# Redesigning a nanobody against a ParE-like toxin

The target is a type II bacterial toxin-antitoxin system ParE-like toxin domain-containing protein from Gammaproteobacteria.

Target sequence: MSGELSEAGIEVYESPVFKKALDMLCDEDVAIIEDEIDIIIANPEIGQQKRGDLSYLRVHKFSLNGQQVLLGYNWQEEKLTLHLLMKISTITPKSVARLI

Starting nanobody, numbered sequentially along the chain: QVQLQESGGGLVQAGGSLRLSCKASGITFSTYNMTWYRQAPGKERELVALITTKGYTYTVDSVKGRFTISRDNVQNTVYLEMNNLKPEDTAVYYCNAQNSNGRLRYWGQGTQVTVSS

All structures and binding effects here, however believable, are computed rather than measured.

## Round 1: N33Y, K54N and Y56R

Together, N33Y, K54N and Y56R have a strongly negative predicted effect, so the starting design remains the reference, the best design so far. In it, N33 in CDR1 hydrogen-bonds to target D38. In CDR2, K54 forms a salt bridge with target D35, while Y56 lies against target D35, E36 and I39. The variant cannot be placed reliably on the target, and no single swap can be blamed.

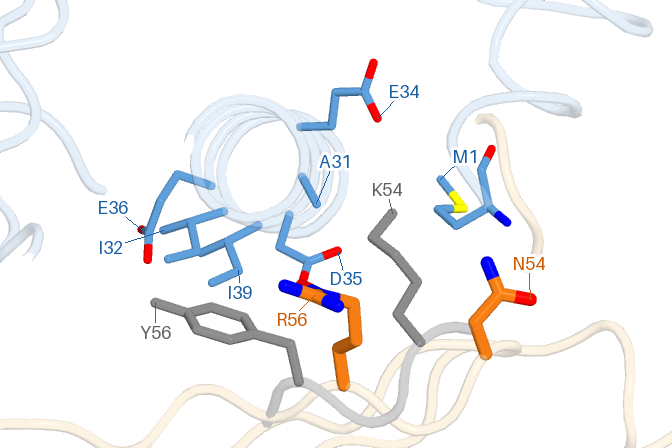
Y56R and K54N near target A31, D35, E36 and I39, with old side chains gray, new ones orange and target residues blue. Dashes in these pictures mark polar contacts in a single prediction; the text follows the consensus of the predictions, so the two can differ.

## Round 2: Y56R, Y58M and G102R

The predicted effect of Y56R, Y58M and G102R is positive, and all three enter the reference. In CDR3, G102 only grazes the target. R102 forms salt bridges with target E34 and D38, rests against I37 and I41, and makes a backbone hydrogen bond with I10. Arginine seems suited to this helix, offering a charged tip to the acids and a long stem to their hydrophobic neighbors.

R56 replaces tyrosine's hydrogen bond to target E36 with a salt bridge, and M58 keeps contact with target I39 but not I46. Binder K54 loses its salt bridge. Position 102 changes the contacts most, though its contribution is not isolated.

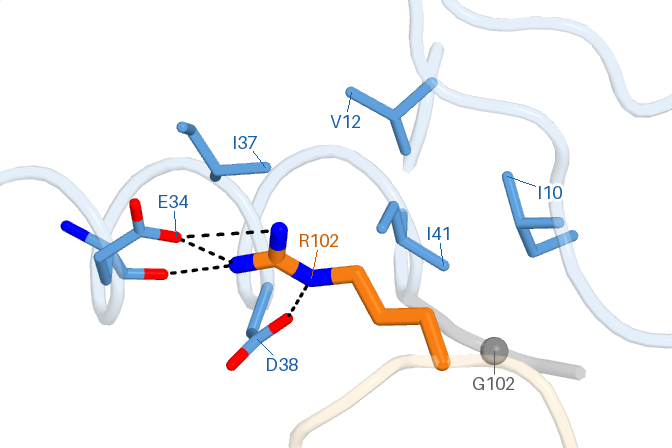
G102R beside target I10, E34, I37, D38 and I41.

## Round 3: N33Y and R103N

Pairing N33Y with R103N gives a negative predicted effect. Y33 hydrogen-bonds to target D35 as well as D38, while N103 in CDR3 loses the backbone hydrogen bond that arginine makes with target G9. Binder K54 also leaves target A31. The added tyrosine contacts do not make a better design, and the reference stands.

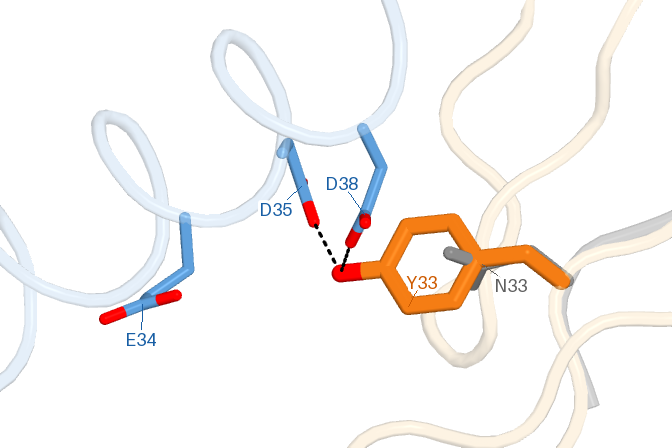
N33Y with target E34, D35 and D38.

## Round 4: T52R, R105F and Y106F

For T52R, R105F and Y106F, the predicted effect is strongly negative. In the reference, T52 in CDR2 sits against target D35. In CDR3, R105 forms salt bridges with target E7 and E78, and Y106 touches target S6. No dependable complex emerges for the variant. Phenylalanine cannot supply those salt bridges, and arginine may be too long for position 52, but either explanation is an inference.

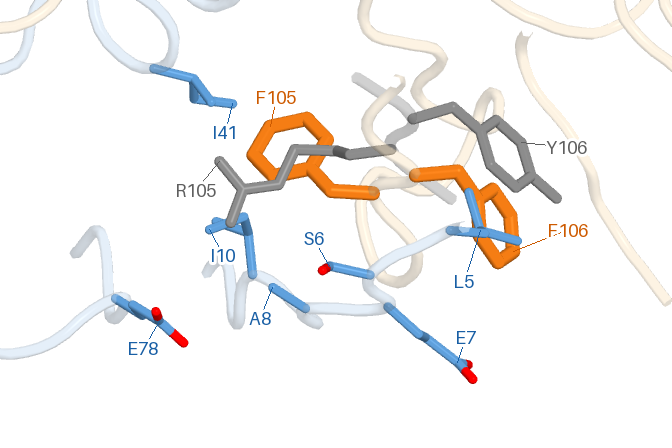
R105F and Y106F near target S6, E7, I10 and E78.

## Round 5: L50V and R103W

L50V with R103W produces a large negative predicted effect. The reference uses L50 in CDR2 to contact target I39, and the backbone of R103 to bond with target G9. A bulky tryptophan might disturb that close backbone approach, but the variant's position on the target is too uncertain to show a cause.

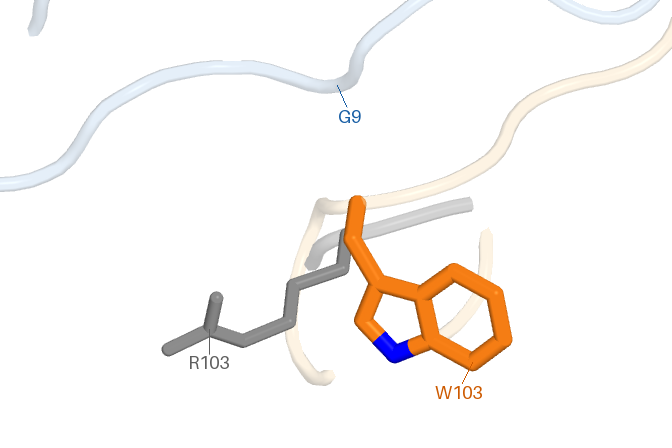
R103W next to target G9.

## Round 6: R103N

On its own, R103N has a positive predicted effect and joins the reference. The local contacts do not explain this, since N103 loses the backbone bond to target G9 and only brushes it. The benefit may be indirect: binder Q98 gains a hydrogen bond to target D38, and binder W107 meets target L5. Round 3 differs from this variant only by N33Y, which identifies the tyrosine as the harmful swap there.

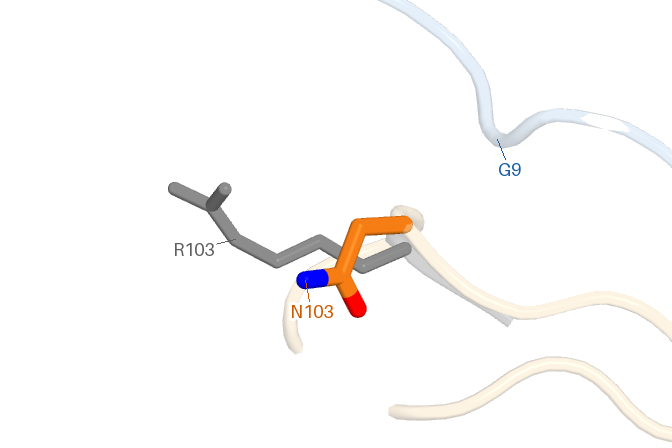
R103N next to target G9.

## Round 7: N33D and R102Y

The swaps N33D and R102Y have a strongly negative predicted effect. D33 puts a negative charge close to target D38, where asparagine offers a hydrogen bond. Y102 preserves the packing against target I37 and I41 and hydrogen-bonds to D38, but gives up the salt bridges to E34 and D38. Both swaps make the binder less positive opposite an acidic helix, a likely reason for the decline.

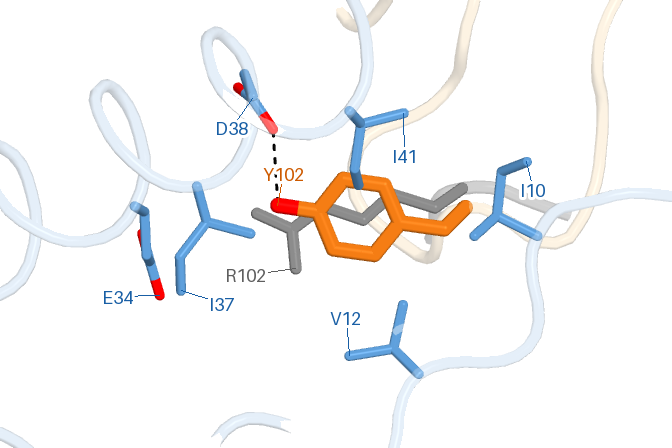
R102Y among target V12, E34, I37, D38 and I41.

## Round 8: N33T and L50V

With N33T and L50V, the predicted effect is positive, and both are carried forward. In the current reference L50 hardly reaches the target, whereas the shorter, branched V50 settles against target I39 and A42. T33 makes only light contact with target D38, in place of asparagine's hydrogen bond.

Binder T52 and R56 also gain contact with target I39, although framework Y37 leaves target A42 and R56 loses a salt bridge to target D35. The compact pair may let CDR2 fit more closely around the helix's hydrophobic patch.

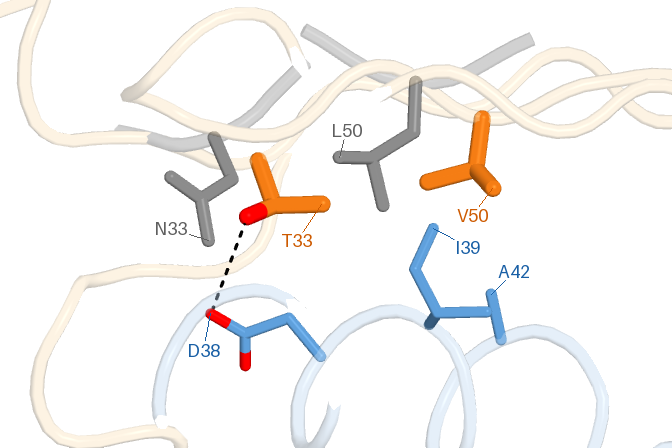
L50V and N33T facing target D38, I39 and A42.

## Round 9: T52Q

The single swap T52Q has a large negative predicted effect. T52 hydrogen-bonds to target D35 and fits against both D35 and I39. Glutamine bonds to the backbone of D35 instead and loses I39, while binder V50, K54 and R56 all lose packing against the same helix. The longer side chain probably unsettles the loop, even though it remains polar.

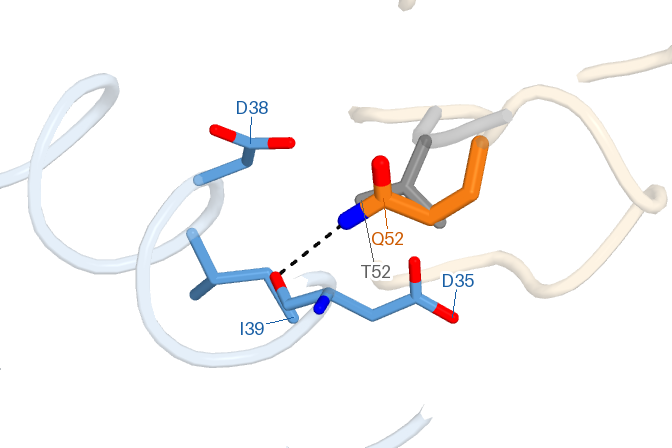
T52Q beside target D35, D38 and I39.

## Round 10: T33A and R105Y

Combining T33A and R105Y has a negative predicted effect. A33 touches target D38, but its side chain cannot form hydrogen bonds. Y105 lies against target G9, I10 and I41, giving up arginine's salt bridges to target E7 and E78 and its bonds to the backbone of E7 and A8. Aromatic packing appears a poor substitute for this polar network, though T33A may share the blame.

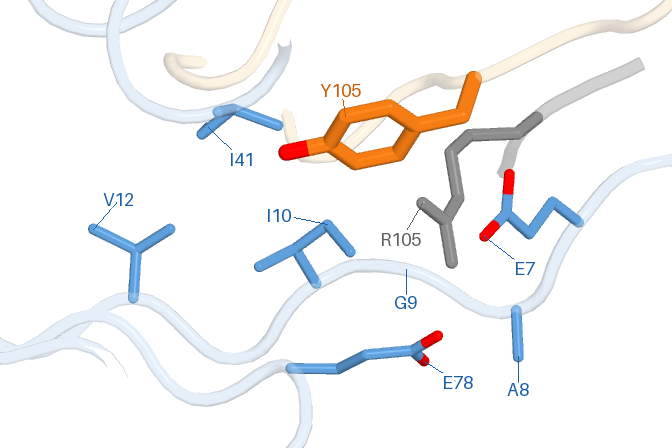
R105Y near target E7, G9, I10, I41 and E78.

## Round 11: S100H and L104K

The predicted effect of S100H and L104K is positive, making this variant the reference. Both swaps put little-used CDR3 positions to work. S100 has no lasting contact, whereas H100 rests against target A31 and E34 and hydrogen-bonds to D35. L104 merely skims the target, whereas K104 forms a salt bridge with target E4. Binder Q1 and V2 also engage E4. Each new side chain gives an acid a partner, so either or both may account for the gain.

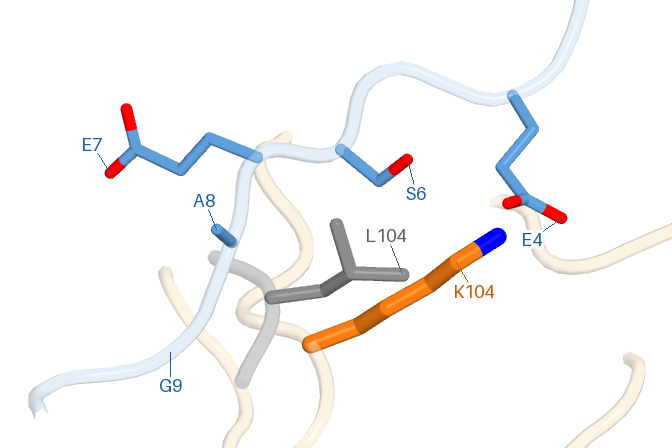
L104K with target E4, S6, E7 and G9.

## Round 12: T53I, R102Y and R105H

A negative predicted effect follows from T53I, R102Y and R105H. In CDR2, I53 keeps the backbone hydrogen bond to target D35 but lacks the hydroxyl through which threonine also bonds to it. Y102 holds no stable contact, losing the salt bridges to target E34 and D38. H105 only grazes the strand where arginine pairs with target E7. All three swaps remove interactions with acids, which plausibly explains the result.

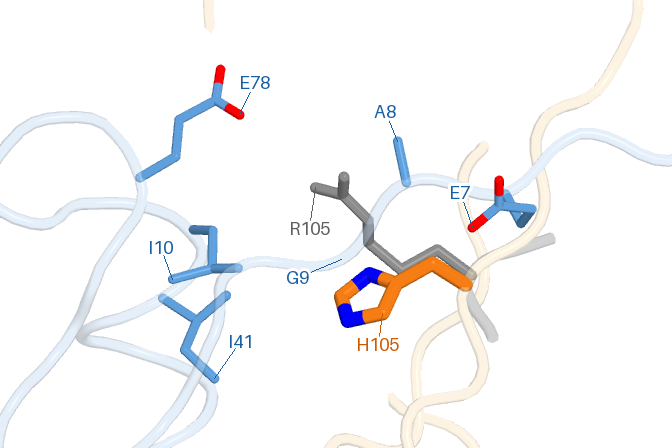
R105H near target E7, G9, I10 and E78.

## Round 13: T33R and R105Y

When T33R accompanies R105Y, the predicted effect is strongly negative. In the reference, T33 now hydrogen-bonds to target D38, and R105 holds target E7 and A8. The variant yields no trustworthy arrangement. Arginine at 33 would complement the charge of D38, but may not fit where threonine does, and tyrosine at 105 again removes a positive charge.

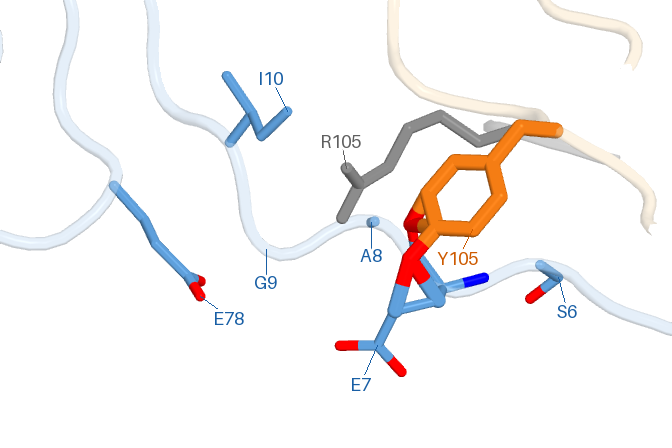
R105Y beside target S6, E7, A8 and E78.

## Round 14: T33I and R105K

T33I and R105K together carry a large negative predicted effect. I33 still touches target D38 but cannot make threonine's hydrogen bond. K105 retains the salt bridge and backbone pairing with target E7, yet loses the bond to target A8 and the contact with I10. Binder T53 also loses its hydrogen bonds to target D35. Preserving branching at 33 and charge at 105 is evidently not enough, perhaps because the particular hydrogen-bonding groups matter.

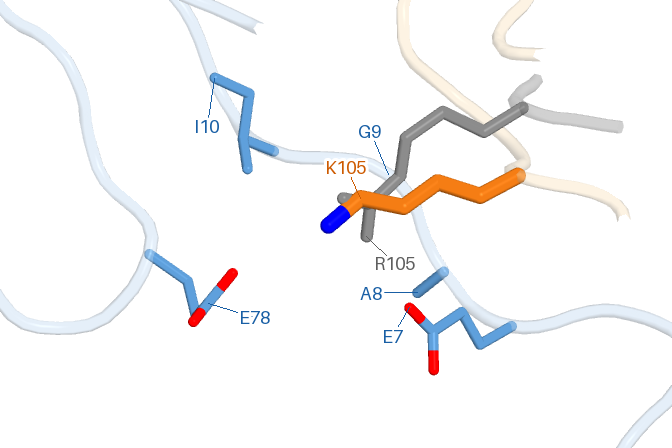
R105K with target E7, A8, G9 and I10.

## Round 15: T52I

For T52I alone, the predicted effect is negative. Isoleucine keeps the packing against target D35 and I39 but has no hydroxyl to bond with D35. The backbones of binder T53 and K54 lose their hydrogen bonds to that acid too. This suggests that T52 helps organize the loop around D35, a role that neither isoleucine nor the glutamine of round 9 fills.

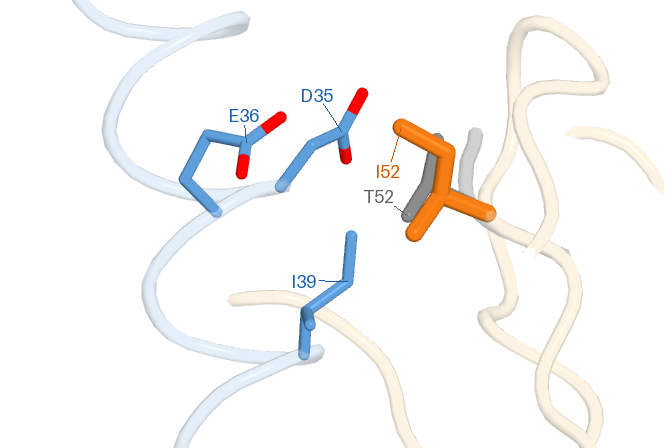
T52I beside target D35, E36 and I39.

## Round 16: T52I and N103L

Making T52I together with N103L gives a negative predicted effect. N103 in the current reference has a backbone hydrogen bond to target G9, and leucine preserves it. Binder positions 52, 53 and 54 lose the same bonds to target D35 as in round 15. T52I is therefore the likely cause, and N103L does not rescue it.

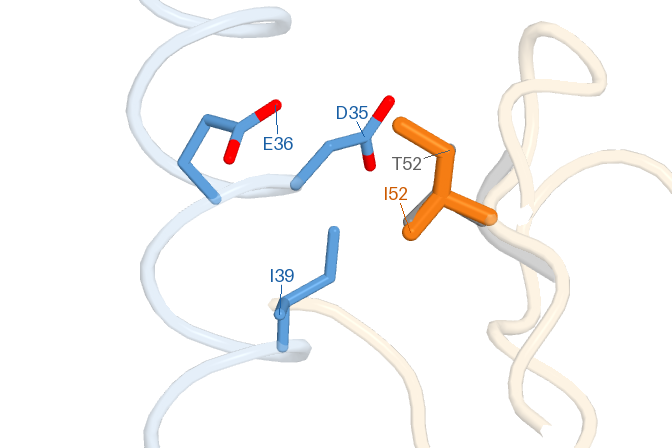
T52I facing target D35, E36 and I39.

## Round 17: T33N and V50A

The predicted effect of T33N and V50A is strongly negative. N33 hydrogen-bonds to target D35 as well as D38, while binder T52 and the backbone of T53 lose their bonds to D35. Asparagine may compete with CDR2 for this acid. Valine and alanine at 50 both make only faint contact with target I39 here, so the contacts leave the role of V50A unclear.

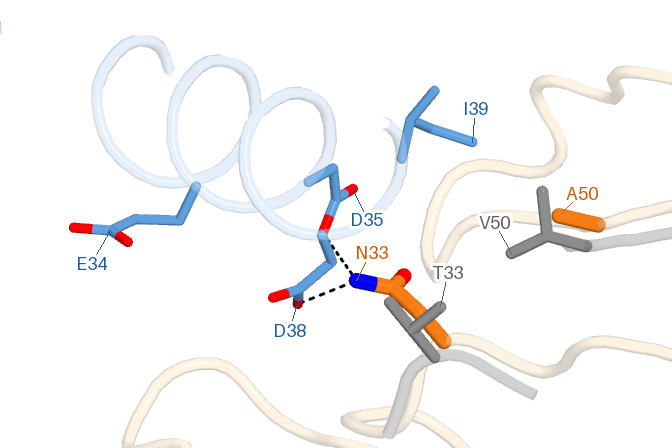
T33N and V50A near target D35, D38 and I39.

## The final design

The best design overall is the reference from round 11. It carries N33T, L50V, Y56R, Y58M, S100H, G102R, R103N and L104K, whose combined predicted effect relative to the start is strongly positive. Its interface is modelled with confidence.

Final sequence: QVQLQESGGGLVQAGGSLRLSCKASGITFSTYTMTWYRQAPGKERELVAVITTKGRTMTVDSVKGRFTISRDNVQNTVYLEMNNLKPEDTAVYYCNAQNHNRNKRYWGQGTQVTVSS

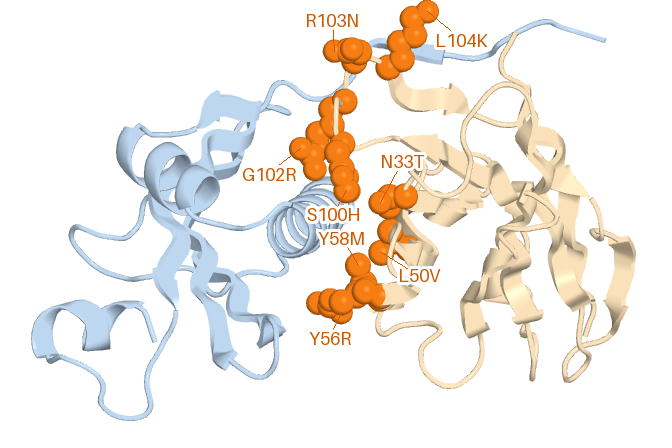
The final complex, with the target pale blue, the binder pale orange and side chains that differ from the start as orange spheres.

## What this target wants from a binder

The predictions favor positive charges and well-placed hydrogen-bond donors facing two acidic regions. Along the target helix, they favor arginine at binder 102, which pairs with target E34 and D38 while covering I37 and I41. Arginine at 56 meets target E36, and histidine at 100 meets D35. Threonines at 52 and 53 also hold target D35, with the clearest evidence at 52. Threonine at 33 and valine at 50 are favored as a compact pair.

Along the target's N-terminal segment, the predictions favor arginine at binder 105 for target E7 and the adjoining backbone, and lysine at 104 for target E4. Binder 103 meets target G9 through its backbone, and asparagine is preferred there to arginine.

The predictions disfavor longer or nonpolar replacements for T52, and tyrosine at 33. Designs with other bulky or charged residues at 33 also fare worse, as does every design that replaces R102 or R105, although those swaps always come with others. Above all, avoid adding a contact at the expense of the existing hydrogen bonds between CDR2 and target D35.